The target is a phage transcriptional regulator of the RinA family, from Veillonellaceae, possibly a single domain of it.

Target sequence: MIIIEAKERLKQIKKLDTRIKQKERQYWELYYAAIGLGAIRYDKDPVQVTKTPDHMANQIHKYIEMEREILKEKEQLLRLKSEIIREIHKLTDDRYINVLYKRYVEFKDYDTIATEMHYAVGYVKTLHHKALLALSY

Starting nanobody, numbered sequentially along the chain: EVQLQASGGGLVQAGGSLRLSCAASRSLNSFIVMGWYRQAPGKQRELVASIILLGLKLYPDSVKGRFAISRDNAENTVYLQMNSLKPEDTAVYYCNTLDFQLRVFWGQGTQVTVSS

This is the structural model for those sequences.
């Protein structure tokens, strides 16, 4: 069951990276709307908009909490990558090290990895599977 | 009222670098977000980089890895380092801030022109 745990940990790194990017995009869209560059930017004249102290405080809190959450998850991702880098470097086959590093530290897809390593995509997928088996030991 | 003075634009060849500066008339600690935006002729103004209260930096994919935002609290200045410039980066660049009263302030634009 060690190979399943290693594969699930590596999947968690990719899921976390995706979630961080999605949250950064959500923050970006919220900020765009606040400065009048969002989907309704053509009606961005601030005339007659009444802002209550409670609404302002809630919005400010939202910006701060979103930033904290993103930074916390980026820190978690860095820790997970550091752990997997240590595990990858226990391997002796350079092909396994390179495939895992490009896949899980650099977040490259198989086509890009194949191009960079000068292999066929199918061979890269085979190396990836063999490398995961090697980590499990 | 907040005054934002953007500077550092100019003409540069493709592959070159420029550093934009945005001097604020108030401490940078009074802002939640500080950002750089650009607008090419006939296009909407778009985010180029932002730096947020706790130091989180956001970039669109089109400039990620080439542009870097930073701030200097002692000088009340936000910078945009632009490297590996492309003709597509040609635009008027604006700095902008959002304060703790949710007020938005824009600086004057500075022209960046990247020739092939």
């Amino acid at each position: 069951m060690i190979i399943i745990e290693a594969k699930e940990r590596l999947k968690q790194i990719k899921k976390l990276d995706t979630r961080i990017k999605q949250k950064e995009r959500q923050y970006w869209e919220l900020y765009y709307a606040a400065i009048g560059l969002g989907a309704i930017r053509y009606d961005k004249d601030p005339v007659q908009v009444t802002k209550t102290p409670d609404h302002m405080a809630n919005q400010i809190h939202k910006y701060i909490e979103m930033e904290r959450e993103i930074l916390k998850e980026k820190e978690q991702l860095l820790r997970l990558k550091s752990e997997i880098i240590r595990e990858i470097h226990k391997l002796t086959d350079d092909r396994y090290i390179n495939v895992l590093y490009k896949r899980y530290v650099e977040f490259k897809d198989y086509d890009t990895i194949a191009t960079e390593m000068h292999y066929a995509v199918g061979y890269v997928k085979t190396l990836h599977h063999k490398a995961l088996l090697a980590l499990s030991y | 009222e907040v005054q934002l003075q953007a500077s550092g634009g100019g003409l540069v060849q493709a592959g070159g670098s420029l550093r934009l500066s945005c001097a604020a008339s108030r401490s940078l600690n009074s802002f939640i977000v500080m950002g750089w935006y650009r607008q090419a002729p006939g296009k909407q103004r778009e985010l180029v980089a932002s730096i947020i209260l706790l130091g989180l930096k956001l970039y669109p994919d089109s400039v990620k890895g080439r542009f870097a935002i930073s701030r200097d609290n002692a000088e009340n200045t936000v910078y945009l380092q632009m490297n590996s410039l492309k003709p597509e980066d040609t635009a008027v660049y604006y700095c902008n801030t959002l304060d703790f009263q949710l007020r938005v302030f824009w600086g004057q634009g500075t022209q960046v022109t990247v020739s092939s």

Every structure and outcome here reflects how a prediction model sees the interface, and none is a laboratory measurement.

## Design 1

V to L at position 33, in CDR1, comes out level with the starting design. Leucine rests against target Y31, as valine does. Nearby, binder I32 gains target Y63, while binder L98 and L102 lose target Y31 and Y63, respectively. The longer side chain seems only to redistribute the packing, so the start remains the current lead.

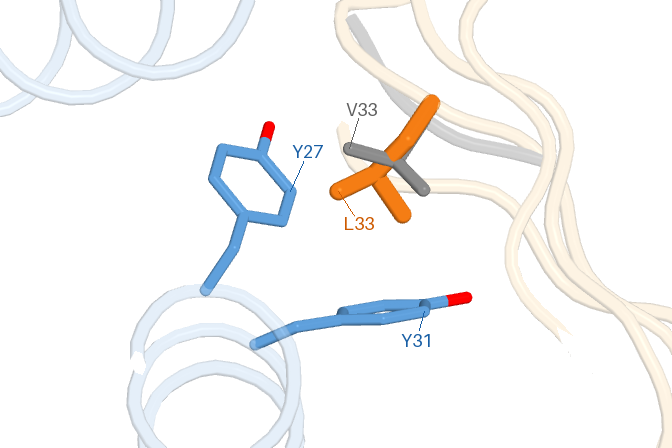
V to L at position 33 near target Y27 and Y31, with the old side chain gray, the new one orange and target residues blue. These views use one predicted model apiece and draw its polar contacts as dashes; the text counts only contacts that most of the models share.

## Design 2

V to P at position 33 is superior by the score and becomes the current lead. Proline keeps the contact with target Y31. Binder Y37 gains target Y32, and binder L102 loses target Y63. That trade hardly explains the gain, though proline may help by stiffening the backbone while laying its ring against the tyrosine.

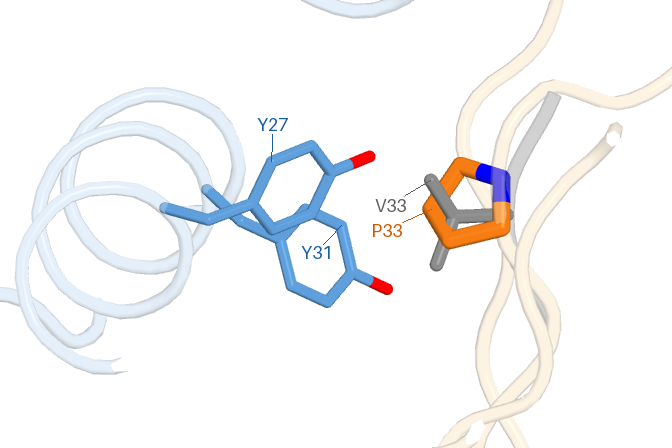
V to P at position 33, beside target Y27 and Y31.

## Design 3

Three CDR2 mutations, G to R at position 55, L to I at 58 and Y to K at 59, come out far behind. The model cannot place this binder reliably. In the lead, the G55 backbone hydrogen-bonds to target E67, L58 lies against target E24 and Y27, and Y59 has no lasting contact. Arginine may strain a turn that needs glycine, but the three effects cannot be separated.

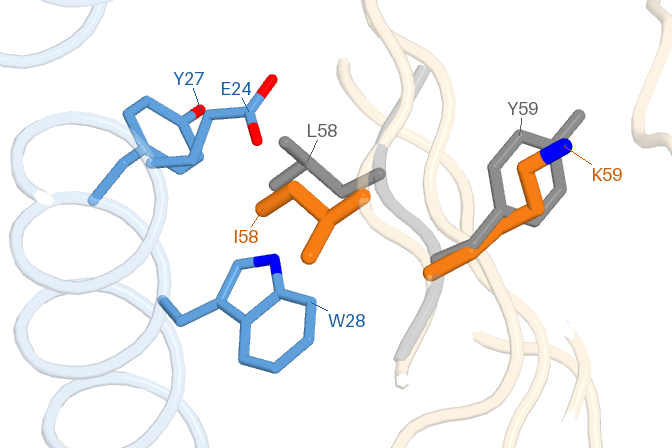
L to I at position 58 and Y to K at 59, overlaid on the lead's pose near target E24, Y27 and W28.

## Design 4

With I to V at positions 32 and 52 and L to Y at 56, the design is far inferior by the score. No dependable binding arrangement emerges. The lead's I32 touches target I60 and Y63, its I52 touches target Y27 and E67, and its L56 nestles among target E67, I70, L71 and K74. The valines only trim their side chains, so a bulky ring at 56 is the likelier culprit.

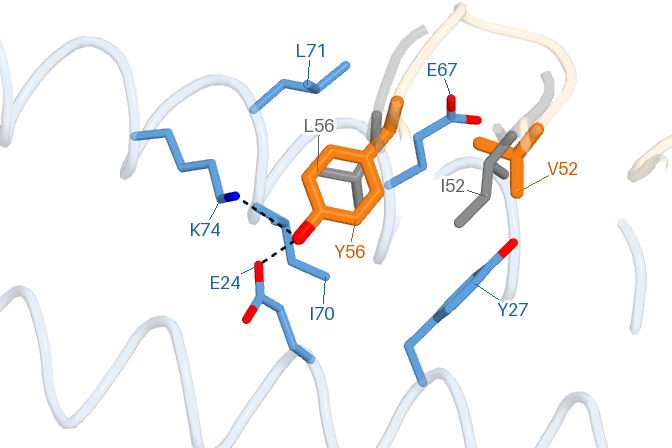
L to Y at position 56 and I to V at 52, with target Y27, E67, I70, L71 and K74.

## Design 5

I to A at position 52, L to Y at 53 and L to H at 58 come out ahead in the prediction, and all carry forward as the current lead. The binder shifts on the target. Its A52 adds target W28 to Y27 and E67, while its Y53 keeps target I64 and makes a backbone hydrogen bond to E67. Binder H58 trades target E24 and Y27 for W28 and Y32, hydrogen-bonding to the latter.

Binder S50 also gains target W28 and a hydrogen bond to Y32, and binder L54 reaches target I64, though some framework and CDR3 packing is lost. Plausibly, a smaller residue at 52 lets CDR2 settle against the aromatic patch, where histidine offers both a flat ring and a polar partner.

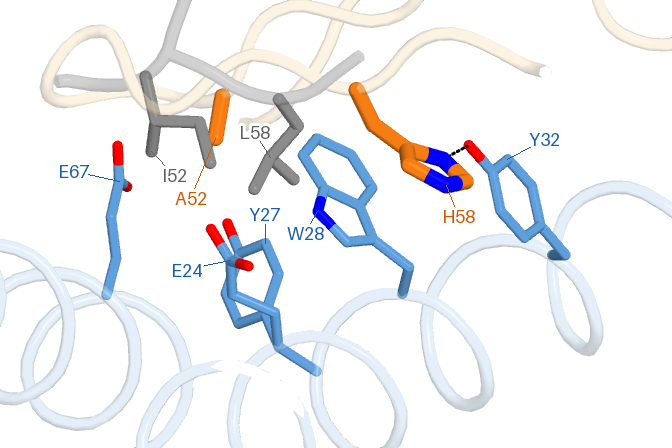
I to A at position 52 and L to H at 58, among target E24, Y27, W28, Y32 and E67.

## Design 6

The prediction is about unchanged by M to L at position 34, K to L at 57 and N to V at 96, so the lead stays. Binder positions 34 and 57 only graze target Y31 and W28, respectively, before and after. Valine at 96, in CDR3, cannot make asparagine's hydrogen bond to target Y31, which suggests that bond is dispensable.

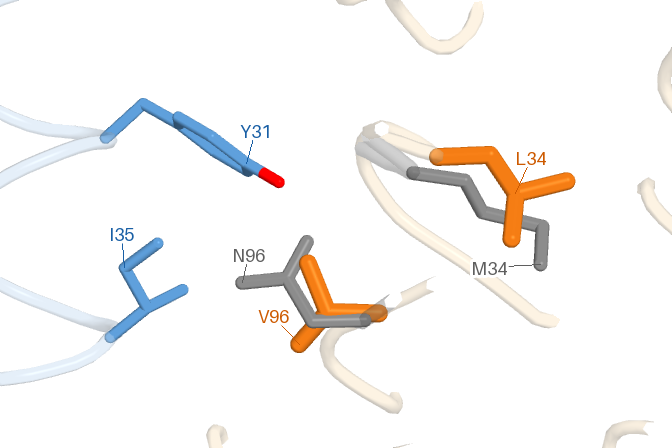
N to V at position 96 and M to L at 34, near target Y31 and I35.

## Design 7

V to L at position 104 ties with the current lead and is not kept. Either side chain meets target I35, so this CDR3 site appears to accept both hydrophobic sizes. The hydrogen bond from binder N96 to target Y31 disappears, again without evident cost.

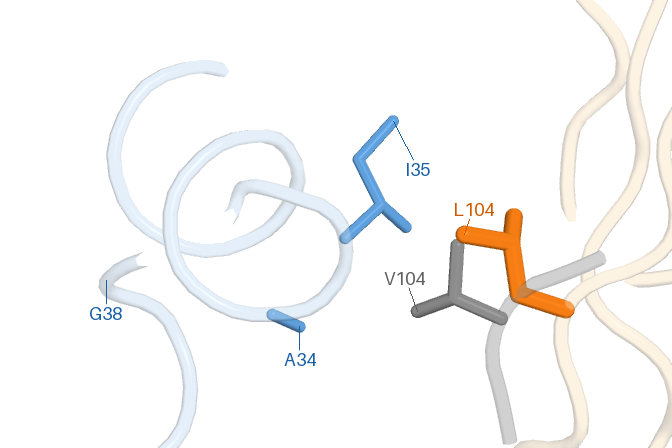
V to L at position 104, beside target A34, I35 and G38.

## Design 8

G to P at position 35, L to I at 54 and V to F at 104 fall far behind in the prediction. The binder's placement becomes uncertain. The lead's L54 spreads across target I64, E67, R68 and L71, a fit that isoleucine's earlier branch may spoil. Proline could also distort the strand at binder position 35, which only skims target Y31, and phenylalanine could crowd target I35.

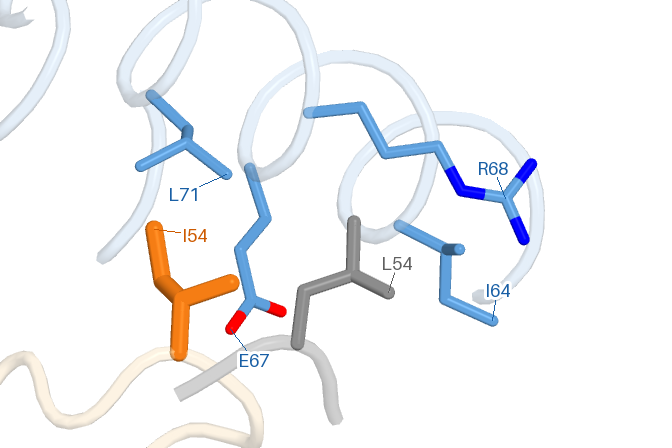
L to I at position 54, facing target I64, E67, R68 and L71.

## Design 9

G to D at position 35, L to V at 56 and F to M at 100 are together far inferior by the score. There is no trustworthy complex to inspect. In the lead, F100 touches target I60, and L56 bridges target Y27 and W28 to the helix bearing E67 through K74. Valine may be too short for that span, or aspartate may bring a charge into a sheltered spot.

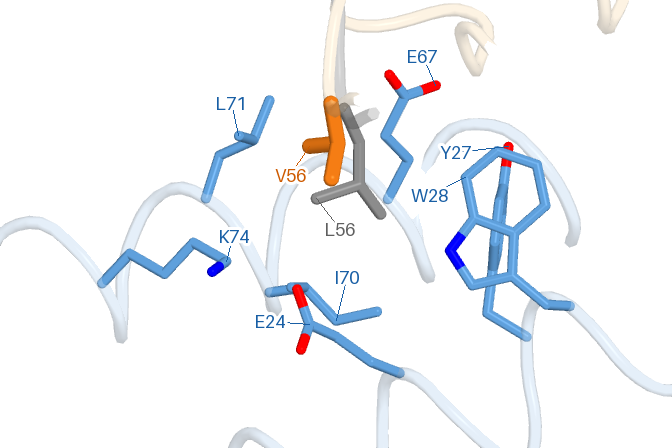
L to V at position 56, overlaid on the lead's pose near target Y27, W28, E67, I70, L71 and K74.

## Design 10

I to V at position 51, L to V at 54 and H to L at 58 leave the design far behind the lead. The binder moves, with position 51 still only brushing target W28. Binder V54 keeps target E67 and L71 but loses I64, R68 and the backbone hydrogen bond to E67. Binder L58 keeps target W28 but neither packs against nor bonds to Y32. Binder A52 and Y53 also shed contacts, so a general loosening of CDR2 probably explains the drop.

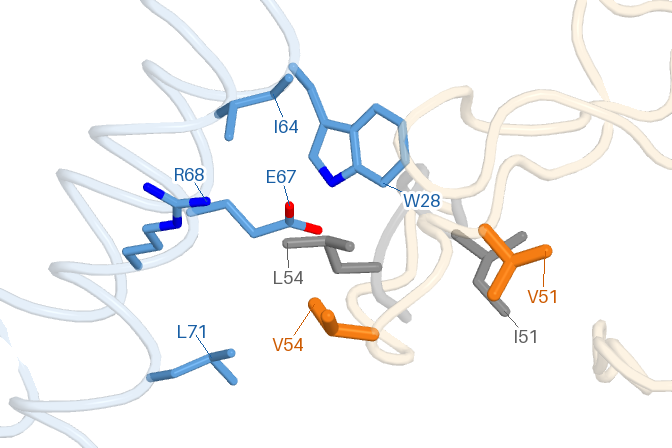
L to V at position 54 and I to V at 51, with target W28, I64, E67, R68 and L71.

## Design 11

The combination of P to H at position 33, A to L at 52 and G to P at 55 is inferior by a wide margin. In a shifted pose, binder H33 gains target W28 and a hydrogen bond to Y31, while binder L52 keeps alanine's partners. Proline at 55 has no backbone NH, and the bond from there to target E67 is gone. Binder S50 also loses its bond to target Y32, and binder L54 and L56 lose some packing. These losses seem to outweigh the new contacts.

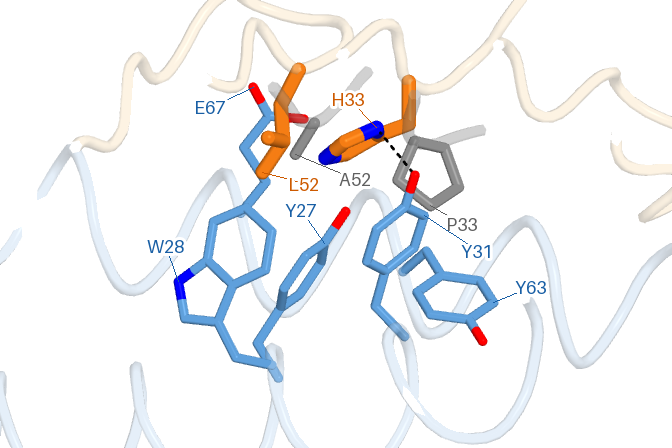
A to L at position 52 and P to H at 33, near target Y27, W28, Y31, Y63 and E67.

## Design 12

P to I at position 33, Y to L at 53 and R to N at 103 come out roughly even with the lead, which stands. Binder I33 reaches beyond target Y31 to Y27, W28 and Y63. Binder L53 keeps its backbone bond to target E67 but loses I64, and binder S50 loses its bond to target Y32. Position 103 stays off the interface. Gains and losses may simply cancel.

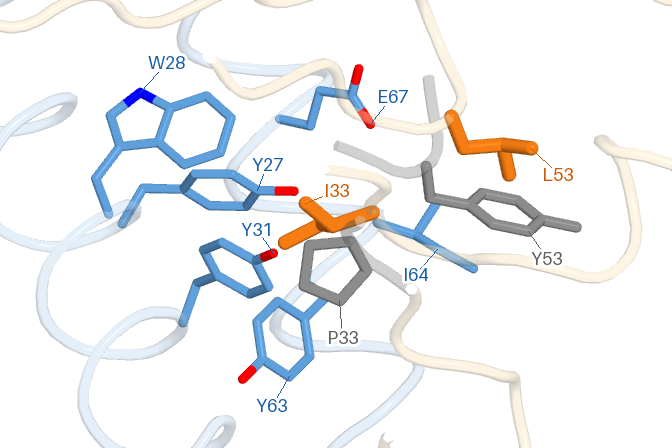
P to I at position 33 and Y to L at 53, among target Y27, W28, Y31, Y63, I64 and E67.

## Design 13

By the score, G to E at position 35, L to I at 54 and G to D at 55 are far inferior. The model settles on no convincing arrangement. Aspartate at 55 would put a negative charge beside target E67, which accepts the lead's backbone hydrogen bonds, so repulsion is plausible. Binder positions 35 and 54 also change together in design 8, and either could contribute.

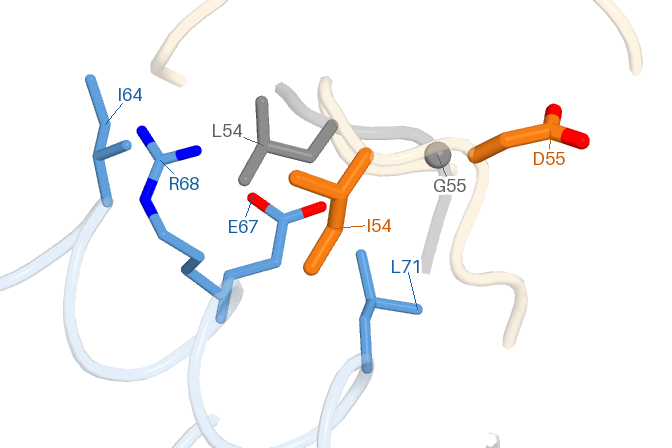
L to I at position 54 and G to D at 55, overlaid on the lead's pose near target I64, E67, R68 and L71.

## Design 14

A to V at position 52, F to N at 100 and Q to K at 101 come out ahead, making this the current lead. As the binder shifts, its V52 adds target Y31 to Y27, W28 and E67. Binder N100 and K101 largely withdraw from target I60 and M56, but binder Y53 and L102 now cover I60. Binder I32 loses target Y63, and binder N96 its hydrogen bond. Valine may fill the aromatic patch better than alanine, although the CDR3 mutations could share the credit.

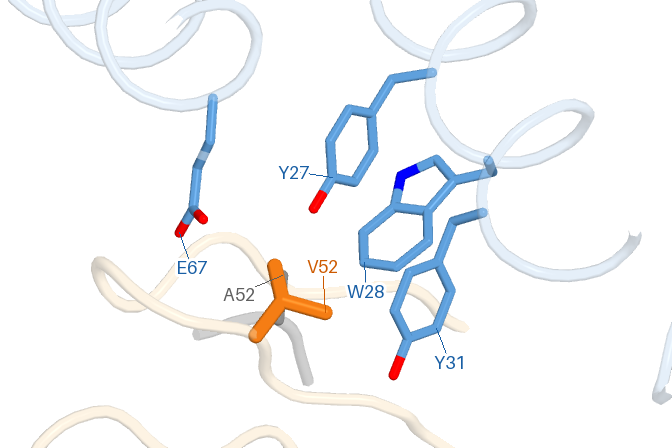
A to V at position 52, facing target Y27, W28, Y31 and E67.

## Design 15

P to Y at position 33, V to L at 52 and L to R at 54 put the design far behind. Binder Y33 adds target W28 and I35, but the pose shifts, with binder L52 losing target W28 and binder Y53 losing target I60. Binder R54 retains the backbone bond to target E67, yet gives up L71 and brings a positive charge near target R68. The extra bulk may push CDR2 out of its seat.

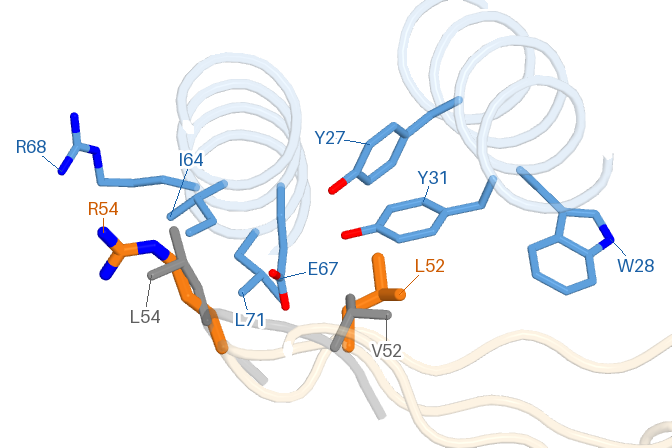
L to R at position 54 and V to L at 52, with target Y27, W28, Y31, I64, E67, R68 and L71.

## Design 16

L to Y at position 98 is, on its own, far inferior by the score. The model no longer positions the binder with confidence. The lead's L98, in CDR3, sits against target Y31 and I35, where a larger, rigid ring with a hydroxyl probably lacks room.

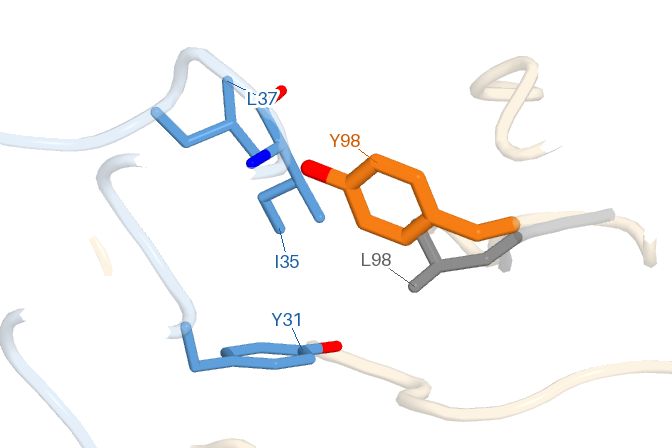
L to Y at position 98, overlaid on the lead's pose near target Y31, I35 and L37.

## What the predictions favor

The best overall is design 14, far ahead of the start and with a confidently predicted interface. It carries the new residues P33, V52, Y53, H58, N100 and K101.

Final sequence: EVQLQASGGGLVQAGGSLRLSCAASRSLNSFIPMGWYRQAPGKQRELVASIVYLGLKHYPDSVKGRFAISRDNAENTVYLQMNSLKPEDTAVYYCNTLDNKLRVFWGQGTQVTVSS

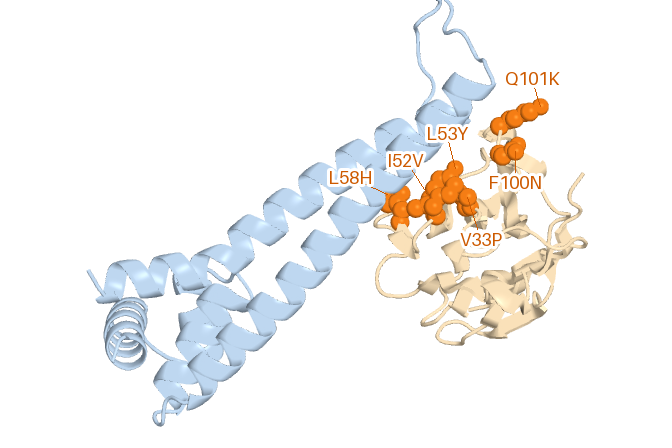
The final complex, with the target pale blue, the binder pale orange and side chains that differ from the start as orange spheres.

The predictions favor a CDR2 loop whose backbone, at positions 53 to 56, hydrogen-bonds to target E67. Keep glycine at 55 and leucine at 54 and 56, where the side chains cover the target helix from I64 to K74. Every design replacing one of these three falls far behind, though always with other mutations present.

Against the target's aromatic Y27, W28, Y31 and Y32, the model prefers compact hydrophobic residues, proline at binder position 33 and valine at 52, with binder S50 and H58 hydrogen-bonding to Y32. Binder Y53 covers target I60 and I64. In CDR3, aliphatic side chains at 98, 102 and 104 meet target I35, while polar residues are tolerated at 100 and 101 and the hydrogen bond from 96 appears optional.

The clearest thing to avoid is tyrosine at binder position 98. Replacing binder G35, or placing a large aromatic ring at 33 or leucine at 52, also accompanies large predicted losses, but only in combinations.